A lone lysine stood out at this site: Lys43 of the target carried its charge in a loop, yet the hold on it was a hydrogen bond from the binder's backbone to its own. Around it the surface was mostly greasy, built from leucines, an isoleucine, a phenylalanine and a methionine, with a glycine and a serine at one edge. The target was an ictacalcin-like protein from Clupeocephala, and the binder was a nanobody. Every structure and every ranking below is a prediction model's opinion of the interface; none was measured at the bench. Residues are numbered sequentially along each chain, not by an antibody scheme.

Target sequence: MSLMSAMATLIKIFDDYAGKDGDASTLSNSEVKALLKKEFGAKCETASEKAQCDKMFADLDANGDGKVDFTEFVTLVAALTSLIKGSM

Starting nanobody: EVQLQASGGGLVQAGGSLRLSCAASRSIADEKSLGWYRQAPGKQRELVASIIILGITLYPDSVKGRFAISRDNAENTVYLQMNSLKPEDTAVYYCNTRDPLGRDFWGQGTQVTVSS

Structure prediction before any mutation:
Amino acid sequence: MSLMSAMATLIKIFDDYAGKDGDASTLSNSEVKALLKKEFGAKCETASEKAQCDKMFADLDANGDGKVDFTEFVTLVAALTSLIKGSM
Amino acid sequence: EVQLQASGGGLVQAGGSLRLSCAASRSIADEKSLGWYRQAPGKQRELVASIIILGITLYPDSVKGRFAISRDNAENTVYLQMNSLKPEDTAVYYCNTRDPLGRDFWGQGTQVTVSS
Repeated sequence: MSLMSAMATLIKIFDDYAGKDGDASTLSNSEVKALLKKEFGAKCETASEKAQCDKMFADLDANGDGKVDFTEFVTLVAALTSLIKGSM
Repeated sequence: EVQLQASGGGLVQAGGSLRLSCAASRSIADEKSLGWYRQAPGKQRELVASIIILGITLYPDSVKGRFAISRDNAENTVYLQMNSLKPEDTAVYYCNTRDPLGRDFWGQGTQVTVSS
């Protein structure tokens, strides 16, 4: 496993989820939730869980346009990676 | 500052189950992570289970499928359900919270002893 290979996987995962709702360069709220659920096991099912997922999306959507670009996605991954590493 | 009180440890035969509880003195709803760790004599403390943001759970391979972490925010309590216990699970179990600023808080340990 190389760092370049890990980065290529990250790009591929972003691209696989982006644009299913028509905008190929960004993730919508629903695409971010699908990604988090599938890739991280995140819980966004109950009203309370959905509200927490919506808040995470809002925090990532720095410009408020309802979309998350690749840079914002990488910021989320870094935050999650830090939390996972801190637990170990 | 938060106070954490772990309980539920004890002596159990191999194959048995225990449920640990960790009561917090304040809300745990906004913590960045909640976790259980264990330490056996002569060994380093190791992660057993963690909940991080978005309800994402983490388990080492040694306990995956046997242990389940959960939380009850209304009760300010974190739980660890331990099933199919093995003598190797014998340790002092500690609960931990990490606040939004990244500060760790630890509870008193509770002894779990699994006899063969």

In the starting model, the second CDR did most of the work. Binder Leu54 sat among target Leu36, Ala42, Gln52, Cys53 and Met56, and its backbone hydrogen-bonded to that of Lys43. Ile52 and Ile53 lay against Leu83, Ile53 also reaching Leu80, while Ile56 covered Phe40 and Ala42. Ser50 hydrogen-bonded to Ser87, whose backbone also took a bond from the Tyr37 side chain. In the third CDR, the Arg98 side chain bonded to the backbone of Gly86. This was the first incumbent.

The first design carried one swap, Leu58 to Tyr, at a CDR2 position where the leucine had rested on target Ile84 alone. It was superior by the score and became the incumbent. Tyr58 kept Ile84 and added Met88, probably because the larger aromatic ring offered more surface to these two nonpolar side chains.

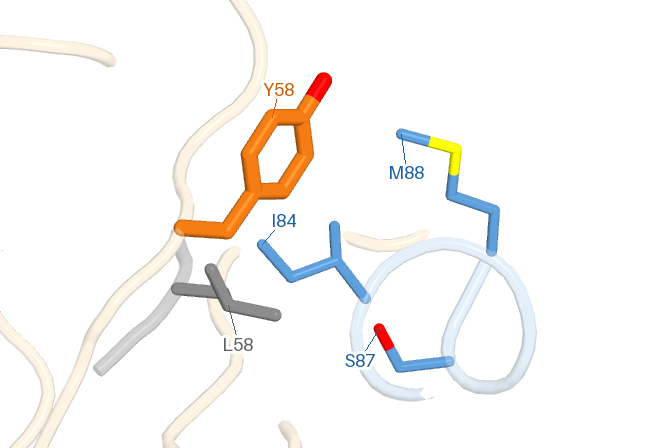
Leu58 to Tyr, with the old side chain in gray, the new one in orange and target Ile84, Ser87 and Met88 in blue. Dashes in these pictures mark polar contacts in a single prediction; the text goes by what most predictions agree on, which may be fewer bonds.

Next came a pair in CDR2, Leu54 to Val and Gly55 to Arg. Leu54 had packed against Gln52, Cys53 and Met56 while holding the Lys43 backbone; Gly55 had only grazed Gly41 and Lys43. By the score this design was far inferior, and the incumbent stood. The model settled on no reliable placement for either new residue. An arginine beside Lys43 set like charges together, a plausible cost, though the smaller valine could have contributed.

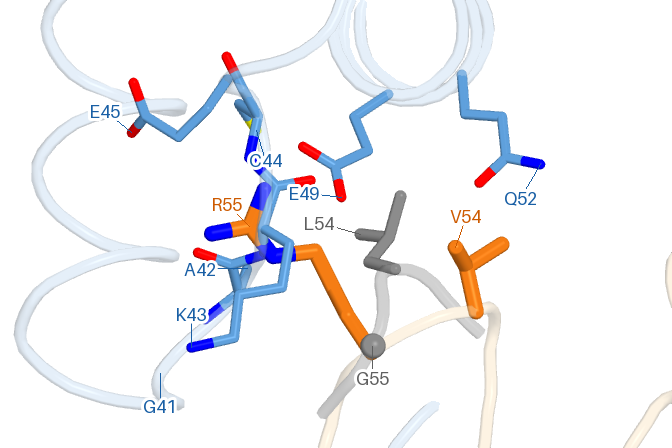
Leu54 to Val and Gly55 to Arg, laid over the earlier design's pose, near target Ala42, Lys43, Glu49 and Gln52.

In CDR1, Asp30 to Glu was tried alone, at a residue with no steady contact to the target. The score put it level with the incumbent, which was kept unchanged, aspartate included. Glu30 found no steady partner either, and the swap had preserved the negative charge, so little difference was to be expected.

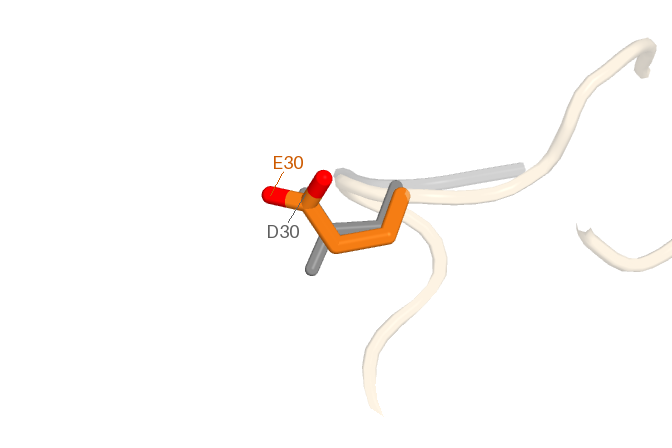
Asp30 to Glu, with no target residue close enough to be drawn.

Ile52 to Thr tested the middle of CDR2, where the isoleucine now lay across target Leu80, Leu83 and Ile84. The design was far inferior by the score and was dropped. Its interface could not be placed with confidence. Threonine is smaller and carries a hydroxyl, which probably suited these three greasy side chains poorly.

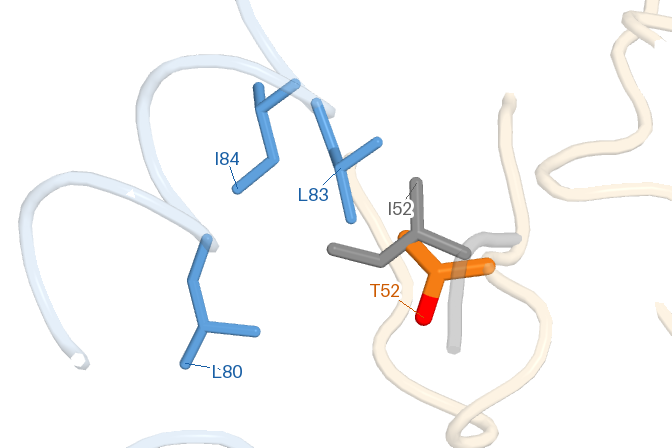
Ile52 to Thr, laid over the earlier design's pose, with target Leu80, Leu83 and Ile84.

Two swaps then came together: Ile56 to Arg, replacing a residue packed on Phe40, Ala42 and Leu80, and Tyr58 to Ile, replacing the ring on Ile84 and Met88. Far inferior by the score, the design left the incumbent in place. Neither new side chain had a dependable position. The likelier culprit was a charged arginine facing nonpolar residues, but the pair was never separated.

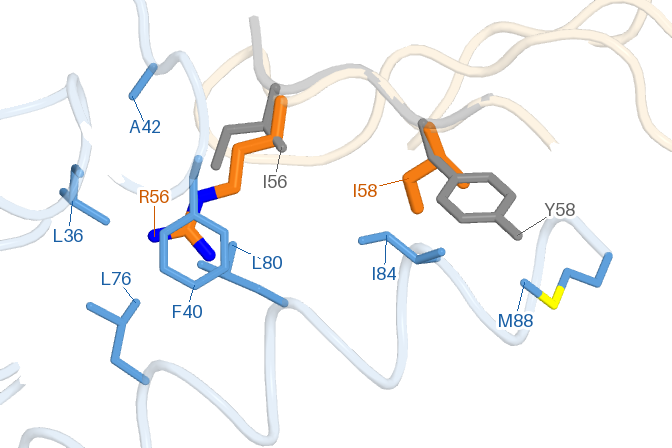
Ile56 to Arg and Tyr58 to Ile, laid over the earlier design's pose, with target Phe40, Ala42, Leu80, Ile84 and Met88.

A triple followed: Ser50 to Thr, Ile52 to Leu and Tyr58 to Leu. The old residues had supplied the Ser87 hydrogen bond, the packing on Leu80, Leu83 and Ile84, and the packing on Ile84 and Met88. The score again judged the design far inferior, so nothing was carried forward. Thr50 touched Ser87 without the bond, Leu52 let go of Leu80, and Leu58 let go of Met88, as did framework Leu47. Thinner nonpolar cover may explain the drop, with no single swap to blame.

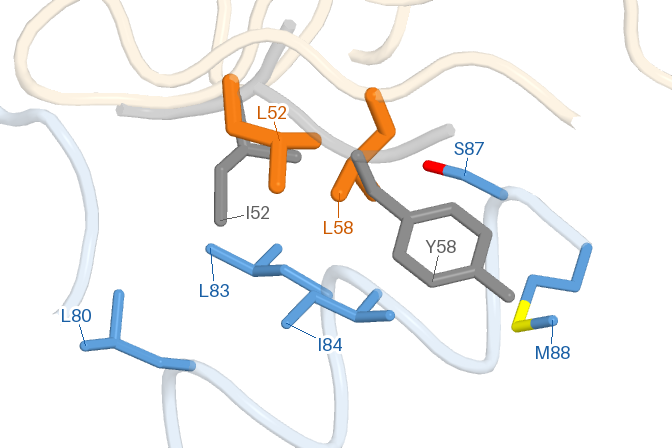
Ile52 to Leu and Tyr58 to Leu, with target Leu80, Leu83, Ile84, Ser87 and Met88.

Ile53 to Phe was a single swap at a residue seated on target Leu80 and Leu83. This design, too, was far inferior by the score and was set aside. Phe53 kept both leucines and even gained Met56, but neighboring Ile52 lost Leu80 and Ile84. The bulk of the ring may have disturbed its surroundings.

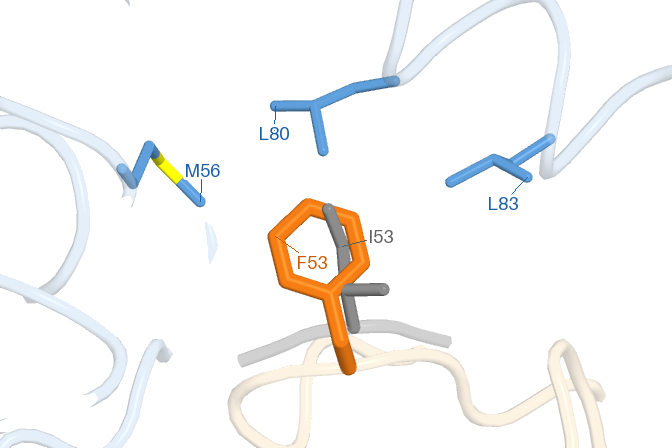
Ile53 to Phe, with target Met56, Leu80 and Leu83.

Ser50 to Thr returned, now beside Gly55 to His. The serine still bonded to Ser87, and the glycine still made only slight contact with Gly41 and Lys43. Superior by the score, this design became the new incumbent, with both swaps retained. His55 packed on Lys43 and Glu49, while Thr50 packed on Ser87 in place of the bond; Arg98 lost its packing on Gly86. A polar ring where there had been no side chain plausibly suited this charged edge, though the contribution of Thr50 was not isolated.

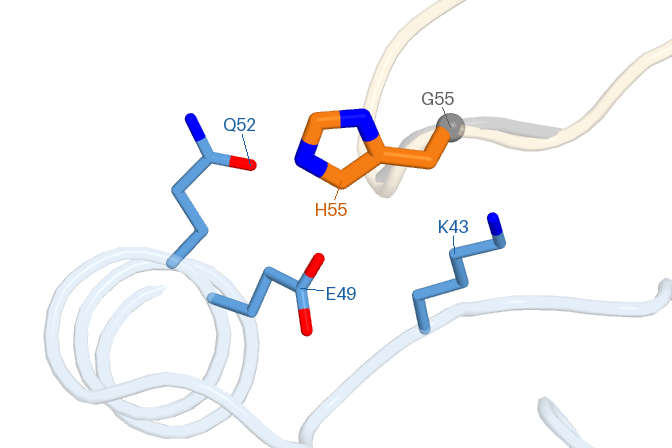
Gly55 to His, with target Lys43, Glu49 and Gln52.

Another triple joined Ser33 to Thr in CDR1 with Ile56 to Leu and Tyr58 to Arg in CDR2. Ser33 had merely brushed Ser87; Ile56 covered Phe40, Ala42 and Leu80, and Tyr58 covered Ile84 and Met88. The result was far inferior by the score, and the incumbent held. None of the three was placed reliably. Arginine's charge beside Ile84 and Met88 was an obvious suspect, but not an isolated one.

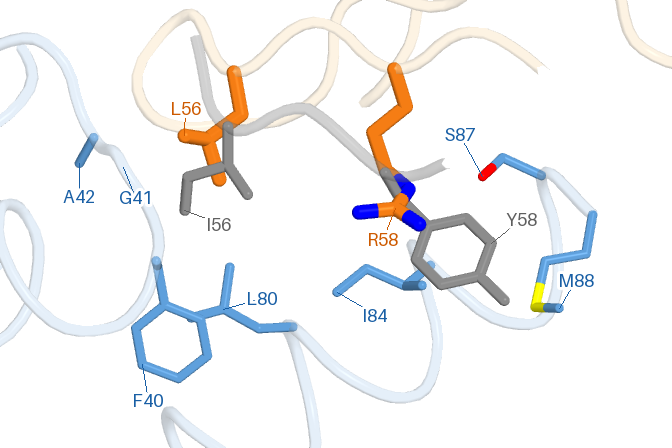
Ile56 to Leu and Tyr58 to Arg, with target Phe40, Ala42, Leu80, Ile84 and Met88.

Larger rings entered with Leu54 to Phe and Tyr58 to Trp, alongside Ile52 to Leu. Before the change, Leu54 touched Leu36, Gln52, Cys53 and Met56, Tyr58 touched Ile84 and Met88, and Ile52 touched Leu83 and Ile84. By the score the design was far inferior and went no further. Yet Leu52 and Trp58 kept their predecessors' partners, and Phe54 lost only Gln52. Elsewhere, Thr50 lost Ser87 and Ile53 lost Leu83. These modest changes did not fully account for so large a drop.

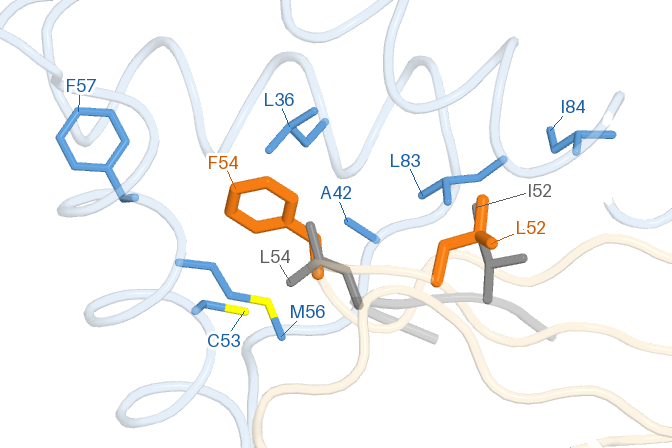
Leu54 to Phe and Ile52 to Leu, with target Leu36, Cys53, Met56, Leu83 and Ile84.

Ile53 to Met and Tyr58 to Gly were paired next, altering the residue on Leu80 and Leu83 and the one on Ile84 and Met88. The design proved far inferior by the score, leaving the incumbent as it was. No trustworthy position emerged for either residue. Glycine has no side chain with which to cover Ile84 and Met88, a likely part of the loss; the effect of methionine remained unresolved.

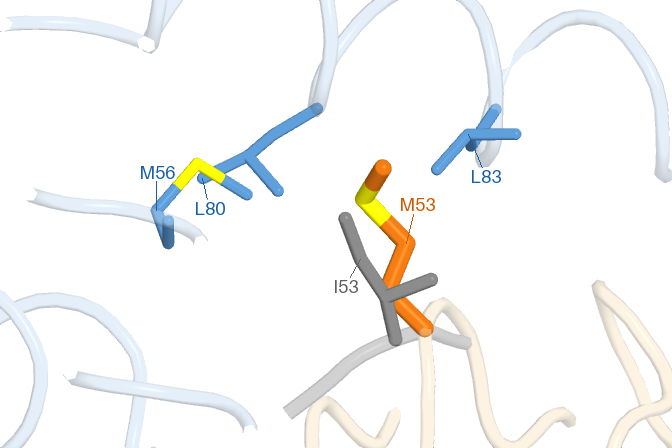
Ile53 to Met, laid over the earlier design's pose, with target Met56, Leu80 and Leu83.

Asp30 to Glu came back with Glu31 to Asp, also in CDR1, and Thr50 to Leu. Neither CDR1 residue had a steady contact, and Thr50 packed on Ser87. The score rated the design superior, and all three swaps entered the incumbent. Leu50 kept Ser87 and added Ile84, a natural partner for a nonpolar side chain. The backbone of Glu30 now hydrogen-bonded to Gln52, and Asp31 lightly touched the same residue. The gain belonged to the set, not to any one member.

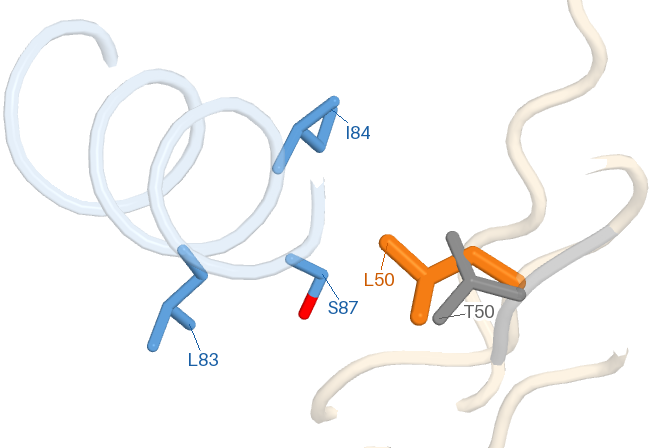
Thr50 to Leu, with target Leu83, Ile84 and Ser87.

Leu54 to Phe was then combined with His55 to Gly. Leu54 had packed on Leu36, Gln52 and Cys53 with its backbone on Lys43, and His55 on Lys43 and Glu49. Inferior by the score, the design was not adopted. Phe54 kept the backbone bond and gained Met56 but lost Leu36; Gly55 just grazed Gly41, and the Glu30 bond to Gln52 vanished. Losing the histidine side chain probably hurt, though Phe54 was a confounder.

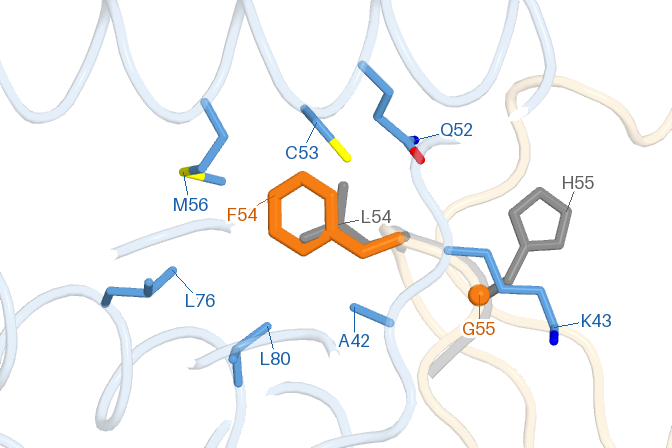
Leu54 to Phe and His55 to Gly, with target Ala42, Lys43, Gln52, Cys53 and Met56.

Ile56 to Met stood alone, replacing the side chain on Phe40, Ala42 and Leu80. It was inferior by the score, and isoleucine stayed. The binder's new methionine touched the same three residues, so its own contacts did not explain the result. Losses lay elsewhere: Glu30 from Gln52, Ile52 from Ile84 and Leu54 from Leu36.

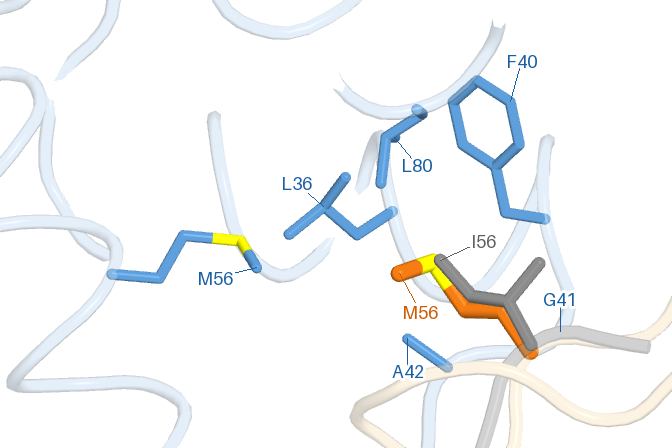
Ile56 to Met, with target Phe40, Ala42, Met56 and Leu80.

Ser33 to Gly and Ile52 to Pro formed the next pair. Ser33 had scarcely met Ser87, whereas Ile52 spanned Leu80, Leu83 and Ile84. Far inferior by the score, the design was rejected. Pro52 retained only Leu83, Gly33 had no steady contact, and Glu30, Ile53 and Leu54 each lost a contact. Proline's smaller nonpolar surface was a reasonable, if unproven, explanation.

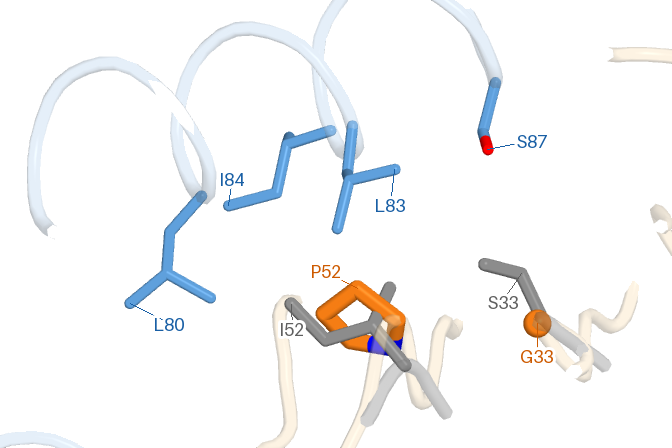
Ile52 to Pro and Ser33 to Gly, with target Leu80, Leu83, Ile84 and Ser87.

Attention moved to CDR3 with Arg98 to Leu, the arginine having bonded through its side chain to the Gly86 backbone and packed on that glycine. The design was inferior by the score and the arginine remained. Leu98 packed on Ser87 instead. Some contacts appeared elsewhere, including a bond from Glu30 to Ser48, but Ile52 lost Leu80 and Ile84. Leucine's side chain cannot hydrogen-bond, which probably mattered here.

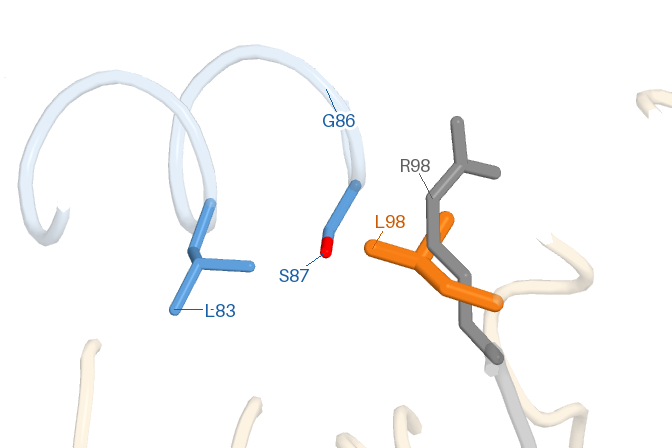
Arg98 to Leu, with target Leu83, Gly86 and Ser87.

Three nonpolar residues were exchanged for others: Ile52 to Leu, Ile53 to Val and Leu54 to Ile. They had covered, in turn, Leu80, Leu83 and Ile84; Leu80 and Leu83; and Leu36, Gln52 and Cys53, with the Lys43 backbone bond. The score found the design inferior, and the incumbent was retained. Leu52 kept only Leu83, and Val53 moved to Gln52. Ile54 preserved the bond and gained Ala42 and Met56 but lost Leu36, and Glu30 again lost Gln52. Similar greasiness evidently did not ensure a similar fit.

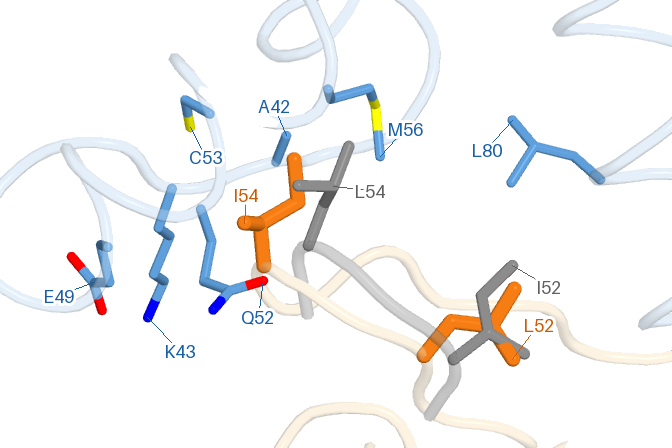
Leu54 to Ile and Ile52 to Leu, with target Ala42, Lys43, Gln52, Cys53, Met56 and Leu80.

The best design overall was therefore the one that had introduced Glu30, Asp31 and Leu50, on top of the earlier Tyr58 and His55. It was far superior to the starting nanobody by the score, and its interface was modelled with confidence.

Final nanobody: EVQLQASGGGLVQAGGSLRLSCAASRSIAEDKSLGWYRQAPGKQRELVALIIILHITYYPDSVKGRFAISRDNAENTVYLQMNSLKPEDTAVYYCNTRDPLGRDFWGQGTQVTVSS

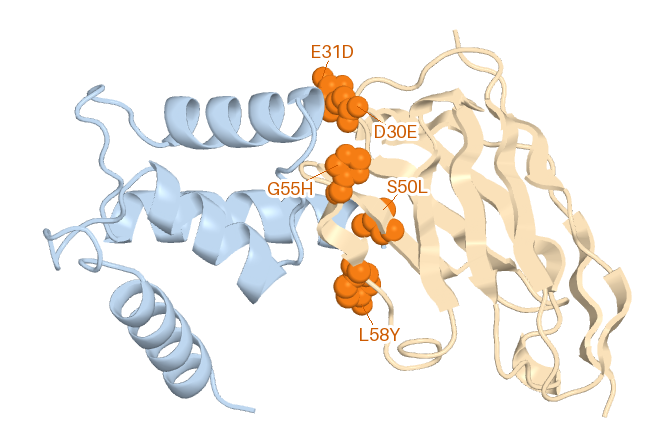
The whole final complex, target in pale blue and binder in pale orange, with side chains that differ from the start as orange spheres.

Taken together, the predictions favored a binder that laid a nonpolar CDR2 along target Leu80, Leu83 and Ile84 and kept polar groups for the edges. Position 52 favored isoleucine: threonine failed alone, and leucine and proline failed in company. Position 53 also favored isoleucine, with phenylalanine losing alone and methionine and valine losing in combinations. At 54, leucine outlasted valine, phenylalanine and isoleucine, though never in a clean single test. Position 56 favored isoleucine over methionine, and arginine or leucine there appeared only in losing sets.

Position 58 favored tyrosine, clearly over leucine, to cover Ile84 and Met88. Leucine at 50 and histidine at 55 arrived in winning groups, so their separate value was unproven. Arginine at 98 was worth keeping for the Gly86 backbone, and Glu30 offered a backbone bond to Gln52 only in some designs. The predictions advised against assuming that one nonpolar side chain could stand in for another. They also leaned against placing charge on the greasy patch or adding positive charge beside Lys43, though those swaps were tried only in combinations.